# Designing a minibinder against a Fistulifera solaris protein

The target was the bacterial bifunctional deaminase-reductase C-terminal domain-containing protein of Fistulifera solaris.

Target sequence: MKGSVFIAVTVDGYIASRDGGVDFLDDFQDDEESGSAFTDFMASIDVIVMGRNTFDKVVSFGEEMYPYGKTPLVVWTRTPDAVKVPDYCKDVVSCSSKPLTALMDDLKAQGRTHVYVDGGTTVQSFLRTGMVQELIVTRVPVLLGEGISLFGKLDHAVKLKHVKTKTFPSGMITTHYQLVAPASNN

Starting binder: MSEQEREDERRMAEIMERILENMRAGDEASKAENIELAKEKFRILKRMGDPKRIKALFFFVFHFLIPFL

Folding the sequences together gives this model.
């Protein structure tokens, strides 16, 4: 079972706001290939796992902007009964408070092969337990100078193996990494 | 280029500039406005019949903006 993170950050790892960012946003708007990258990634996965806060934000954009089609989605939360699932996605959305290992065993038993993990806290939990094998990071060509770190604090460094890099006319750069399992210690 | 097309392009540029300002502000009102601004841009692009820019908007919203809402 393959776990993947697909995410965008500024060059310095933060979120951007300022006058110069207007120009980069115009190029971002016209970058057809970055939109195709999202479409290709979504076609490669067969299940989504995300936290409740992330799910609430996604559905706040309404039915017409719901981006995941019929892909099964699990809201991973301590309070599954509190999740409000809109009618338009209720057939593909489920909620779980199971420990992550048990959740992943369930997904494997359902025949899932490739999970998309989203949401900072959920991604951190997957990283901590060795459930992420692939990291796809898009660098947006902006220096923010301050902000919130996307991955937060990790218990230890995680080594990455470079797989490939793609550049876009907008100046965005997407890099694919595999996570390297830590060497055995005696 | 029609007057409507010029107004649509101007409005979408204003929307993106405002979204950036709101992301930096980071308060709850700014976050709520960004949801509505992105929805407005989607409605403009849908009326224009521009699927390429709709895909780019979805990438922006769901892979760049969401972590900061």

All structures here were modelled, and every statement about binding is a prediction drawn from those models rather than a measurement.

## Round 1: R53K, H63N and I66L

For R53K, H63N and I66L, all in the binder's third helix, the predicted effect on binding was an increase, and this variant became the incumbent. H63 had hydrogen-bonded to the backbone of target F6. The smaller N63 still lay against target F6 and F38, but bonded backbone to backbone with target A8. L66 kept target K57 and V58 while releasing F61, and K53, like the arginine, only grazed target D30. Asparagine may have fitted better beside the aromatic rings, though no change was isolated.

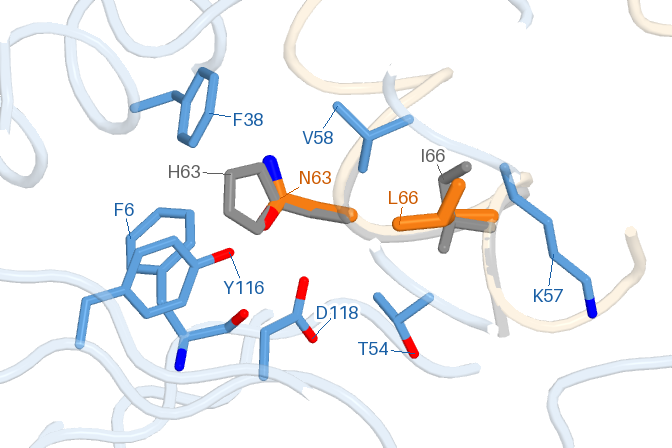
H63N and I66L near target F6, F38, K57 and V58, with old side chains gray, new ones orange and target residues blue. Throughout, dashed lines are the polar contacts of just the one model drawn; only those that persist from model to model count as bonds in the text.

## Round 2: I35S and K52R

The binder received I35S and K52R. Predicted binding was severely impaired, and the model could not place the variant reliably. I35, in the second helix, had rested on target S60 and F61, and K52 on target E32. Since arginine preserves the charge, replacing a hydrophobic side chain with small, polar serine seemed the likelier cause.

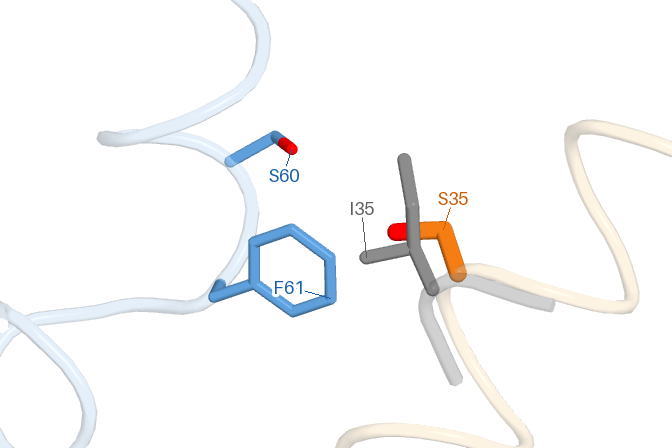
I35S beside target S60 and F61, superimposed on the incumbent's pose.

## Round 3: K52R and F62V

With K52R and F62V, predicted binding dropped. R52 formed a salt bridge with target E32, so arginine was compatible with a bound pose. Binder F62, in the third helix, had spanned target V58, F61 and P67, whereas valine met F38 and P67. The short side chain probably left this hydrophobic patch underfilled.

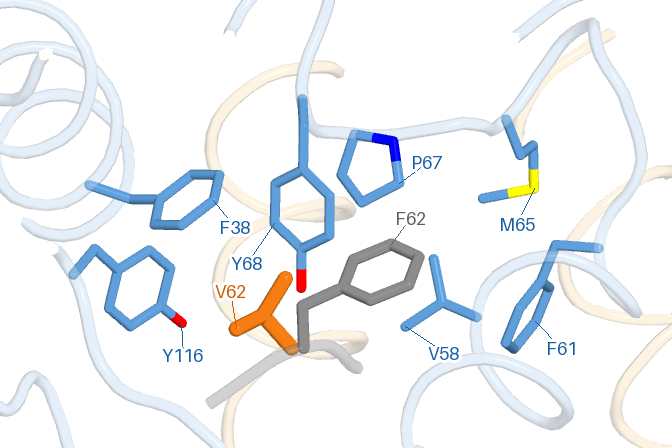
F62V among target F38, V58, F61 and P67.

## Round 4: K39R and F64I

K39R and F64I were predicted to favor complex formation, and both were carried forward. R39 retained the lysine's packing on target F61 and M65 and added a hydrogen bond to the F61 backbone. Binder position 64 shifted from target A8 to L25, a natural partner for isoleucine. Nearby, binder R43 replaced K46 in pairing with target E64, while N63 lost its bond to A8. Either change could have supplied the gain.

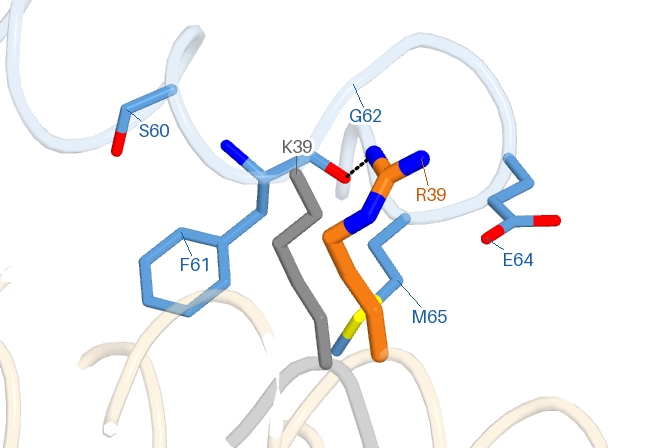
K39R near target F61, E64 and M65.

## Round 5: N34L, A56N and P67N

N34L, A56N and P67N likely made a much looser binder than the incumbent, and no dependable pose emerged. Binder N34 had lacked a steady partner, A56 had sat against target D30, and P67 had brushed target I15 and K57. Crowding at position 56 or an altered backbone at 67 was plausible, but these sparse contacts did not settle the cause.

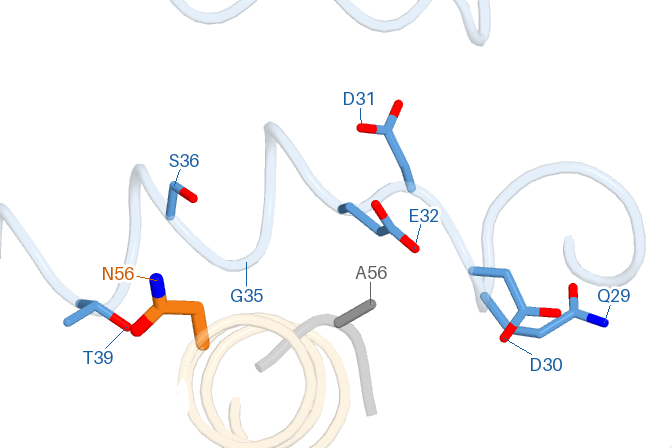
A56N near target Q29, D30 and D31, overlaid on the incumbent's pose.

## Round 6: M16R, F42L and F58L

For M16R, F42L and F58L, the computed effect on binding was a decrease. R16, in the first helix, kept methionine's contact with target Q29 and gained salt bridges to target D26 and D30. L42 retained target E64 and M65, but L58 scarcely reached the target, where F58 had covered M65 and P67. Lost aromatic packing may have outweighed the new charge pairs.

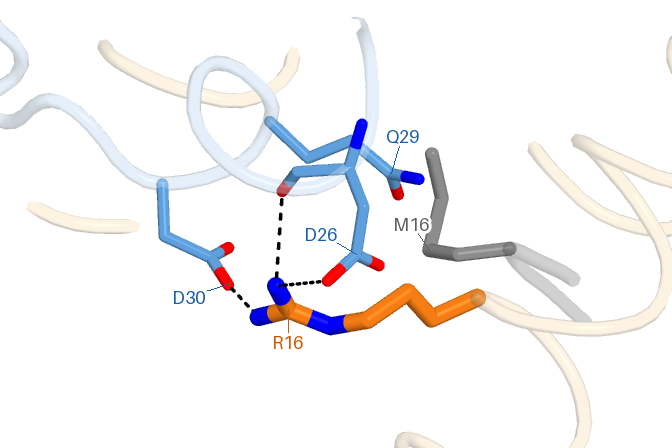
M16R beside target D26, Q29 and D30.

## Round 7: R39Y and F42L

R39Y and F42L were introduced in the second helix. Modelled binding was greatly impaired. Y39 lay on target E64 and M65, giving up both the packing and the backbone hydrogen bond that arginine had made with target F61. L42 again kept phenylalanine's partners. This pointed toward position 39, although leucine may have carried a cost in both rounds.

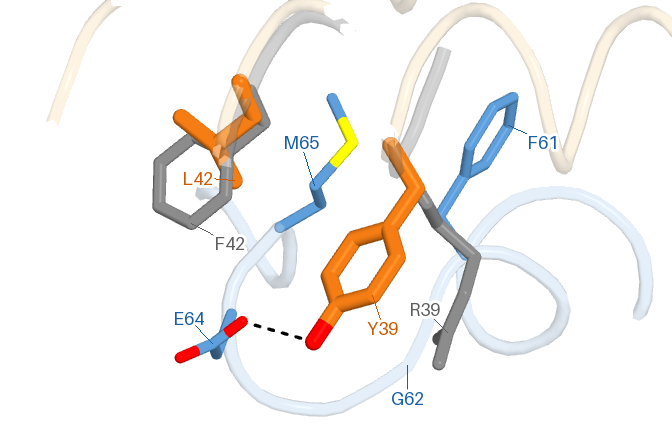
R39Y and F42L near target F61, E64 and M65.

## Round 8: R43V, F59L and V61A

Given R43V, F59L and V61A, expected binding fell steeply, leaving no credible pose. Binder F59 had occupied a largely hydrophobic pocket lined by target F6, S34, F38, T138 and M172. Binder V61 had touched target F61, and R43 had paired with target E64. Shrinking both hydrophobic side chains while removing the charge probably weakened several supports at once.

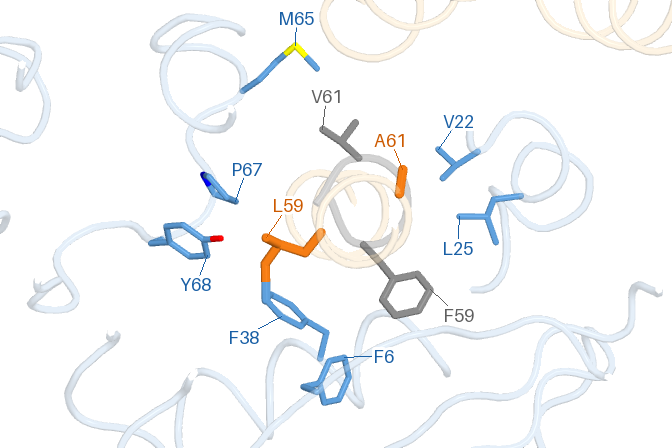
F59L and V61A with target F6, L25, F38 and M65.

## Round 9: E17K and P51E

E17K and P51E likely favored complex formation, and the variant became the incumbent. Neither position touched the target steadily before or after, although binder I64 gained target F28. Direct contacts therefore did not explain the result. Lysine might have complemented the target's acidic stretch around D26 from a distance, or glutamate might have suited the start of the third helix.

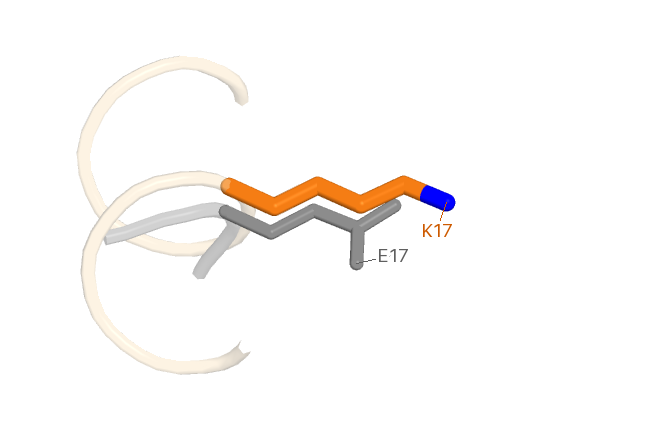
E17K, with no target residue close enough to be drawn.

## Round 10: L57T, L66Y and L69D

L57T, L66Y and L69D gave a binder predicted to be far looser, with its placement unresolved. Binder L66 had packed against target K57 and V58, and the terminal L69 against target K57 and F61, whereas L57 had only skimmed target M65. Bulky tyrosine and charged aspartate presumably suited this nonpolar packing poorly.

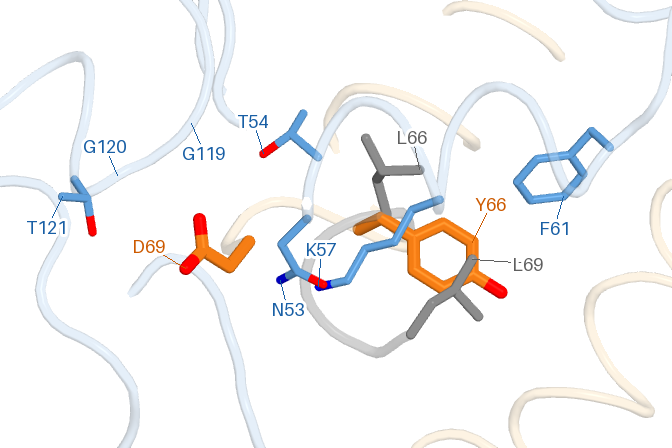
L69D and L66Y near target T54, K57 and F61, placed on the incumbent's pose.

## Round 11: L66R and L69K

For L66R and L69K, the prediction was a decrease in binding. R66 kept leucine's partners, reached target F61 and formed a salt bridge with target D118. K69, however, left target K57 and F61, perhaps repelled by the former, and binder F59 and F60 both lost target F28. Once more, a new salt bridge apparently failed to repay lost packing.

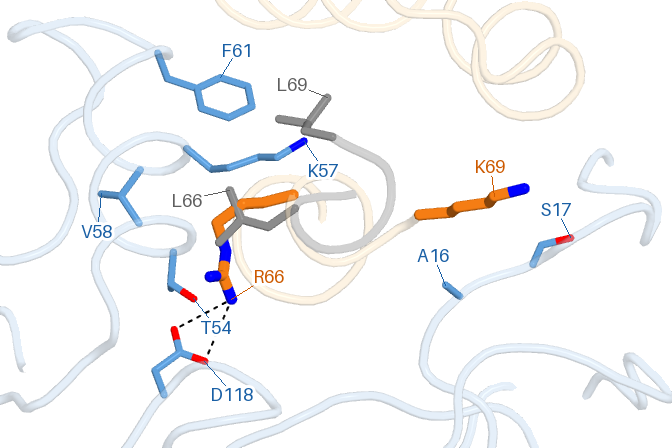
L66R and L69K near target K57, V58, F61 and D118.

## Round 12: L20W, A56T and F60Y

The binder was altered by L20W, A56T and F60Y. The predicted consequence was impaired binding. Where alanine had made only glancing contacts, T56 pressed on target F28 and D31 and hydrogen-bonded to the D31 backbone. Yet W20 and binder I64 lost target L25, and Y60 and binder M16 lost target Q29. The larger side chains may have disturbed the fit along this target helix.

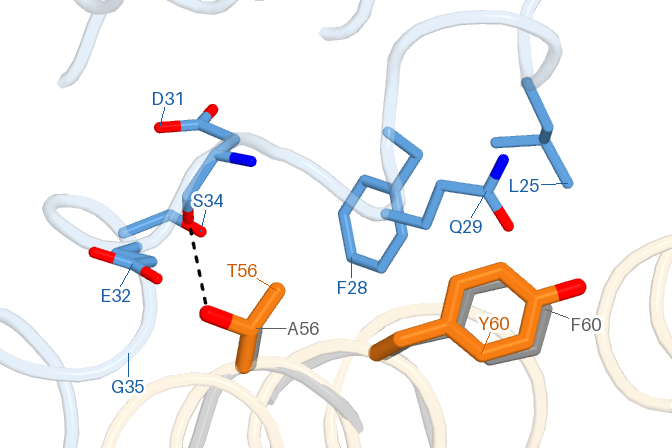
A56T and F60Y near target L25, F28, Q29 and D31.

## Round 13: L20Y, F42G and N63Q

With L20Y, F42G and N63Q, predicted binding dropped sharply, and the pose became uncertain. Binder L20 had contacted target V22 and L25, F42 target E64 and M65, and N63 target F6 and F38. Glycine removed a packing side chain and tends to destabilize helices, while the other changes added bulk. Any of them could have contributed.

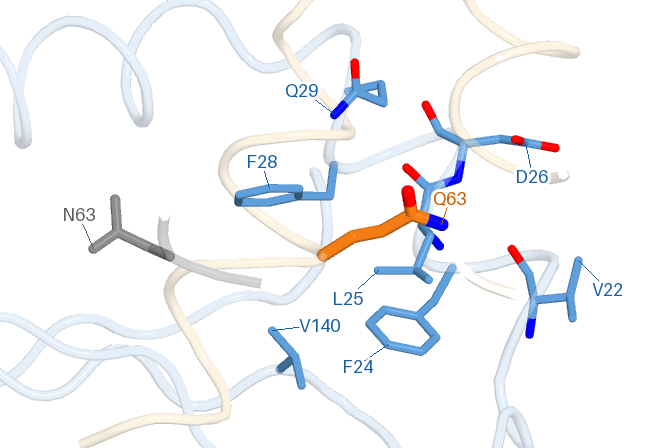
N63Q with target V22, L25, F28 and V140, mapped onto the incumbent's pose.

## Round 14: M23Q, R24P and A56H

M23Q, R24P and A56H were predicted to strongly disfavor complex formation. Binder positions 23 and 24 remained marginal to the interface, though proline may have distorted the first helix. H56 settled on target F28 and Q29, while binder F59, F60 and I64 all lost F28, suggesting that histidine had displaced better hydrophobic partners.

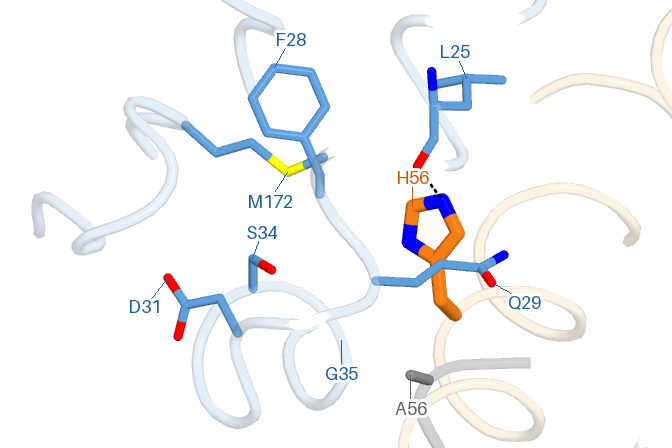
A56H beside target F28, Q29 and D31.

## Round 15: I35M and I64L

I35M and I64L likely produced a much looser binder than the incumbent. M35 kept target S60 and F61, but L64 held only target L25, where isoleucine had also reached A8 and F28. Binder F59 and F60 lost F28 too. Side-chain shape at position 64 appeared to matter, although an effect of methionine could not be excluded.

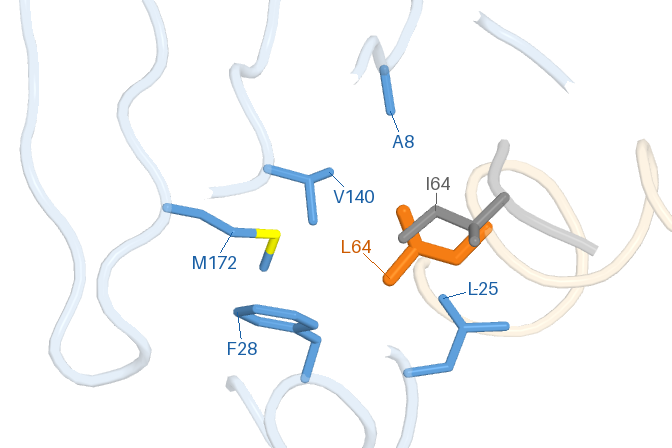
I64L among target A8, L25 and F28.

## The best design and what the target favors

The round 9 design was best overall, with a confidently modelled interface and far better predicted binding than the start. It carried E17K, K39R, P51E, R53K, H63N, F64I and I66L.

Final binder: MSEQEREDERRMAEIMKRILENMRAGDEASKAENIELAREKFRILKRMGDEKKIKALFFFVFNILLPFL

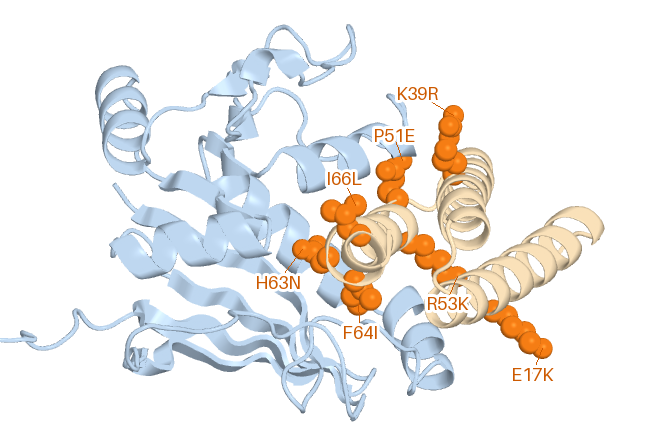
The final complex, with the target pale blue, the binder pale orange and side chains that differ from the start as orange spheres.

Because changes came in groups, preferences at single positions remain inferences. The predictions favored a largely hydrophobic third helix: F59 in the pocket at target F6 and F38, F60 and I64 against target L25 and F28, and F58 and F62 over target P67 and its neighbors. They also favored compact asparagine at binder position 63, alanine at 56 and leucine at 20, 66 and 69. In the second helix, I35 and R39 suited target F61, while F42 packed on target M65 and positive side chains at 39 and 43 complemented target E64.

The predictions argued against shrinking the interface phenylalanines, enlarging position 56, putting charges in place of the terminal leucines, or trading packing for salt bridges. Loss of the third helix's contacts with target F28 was a recurring sign of weaker predicted binding.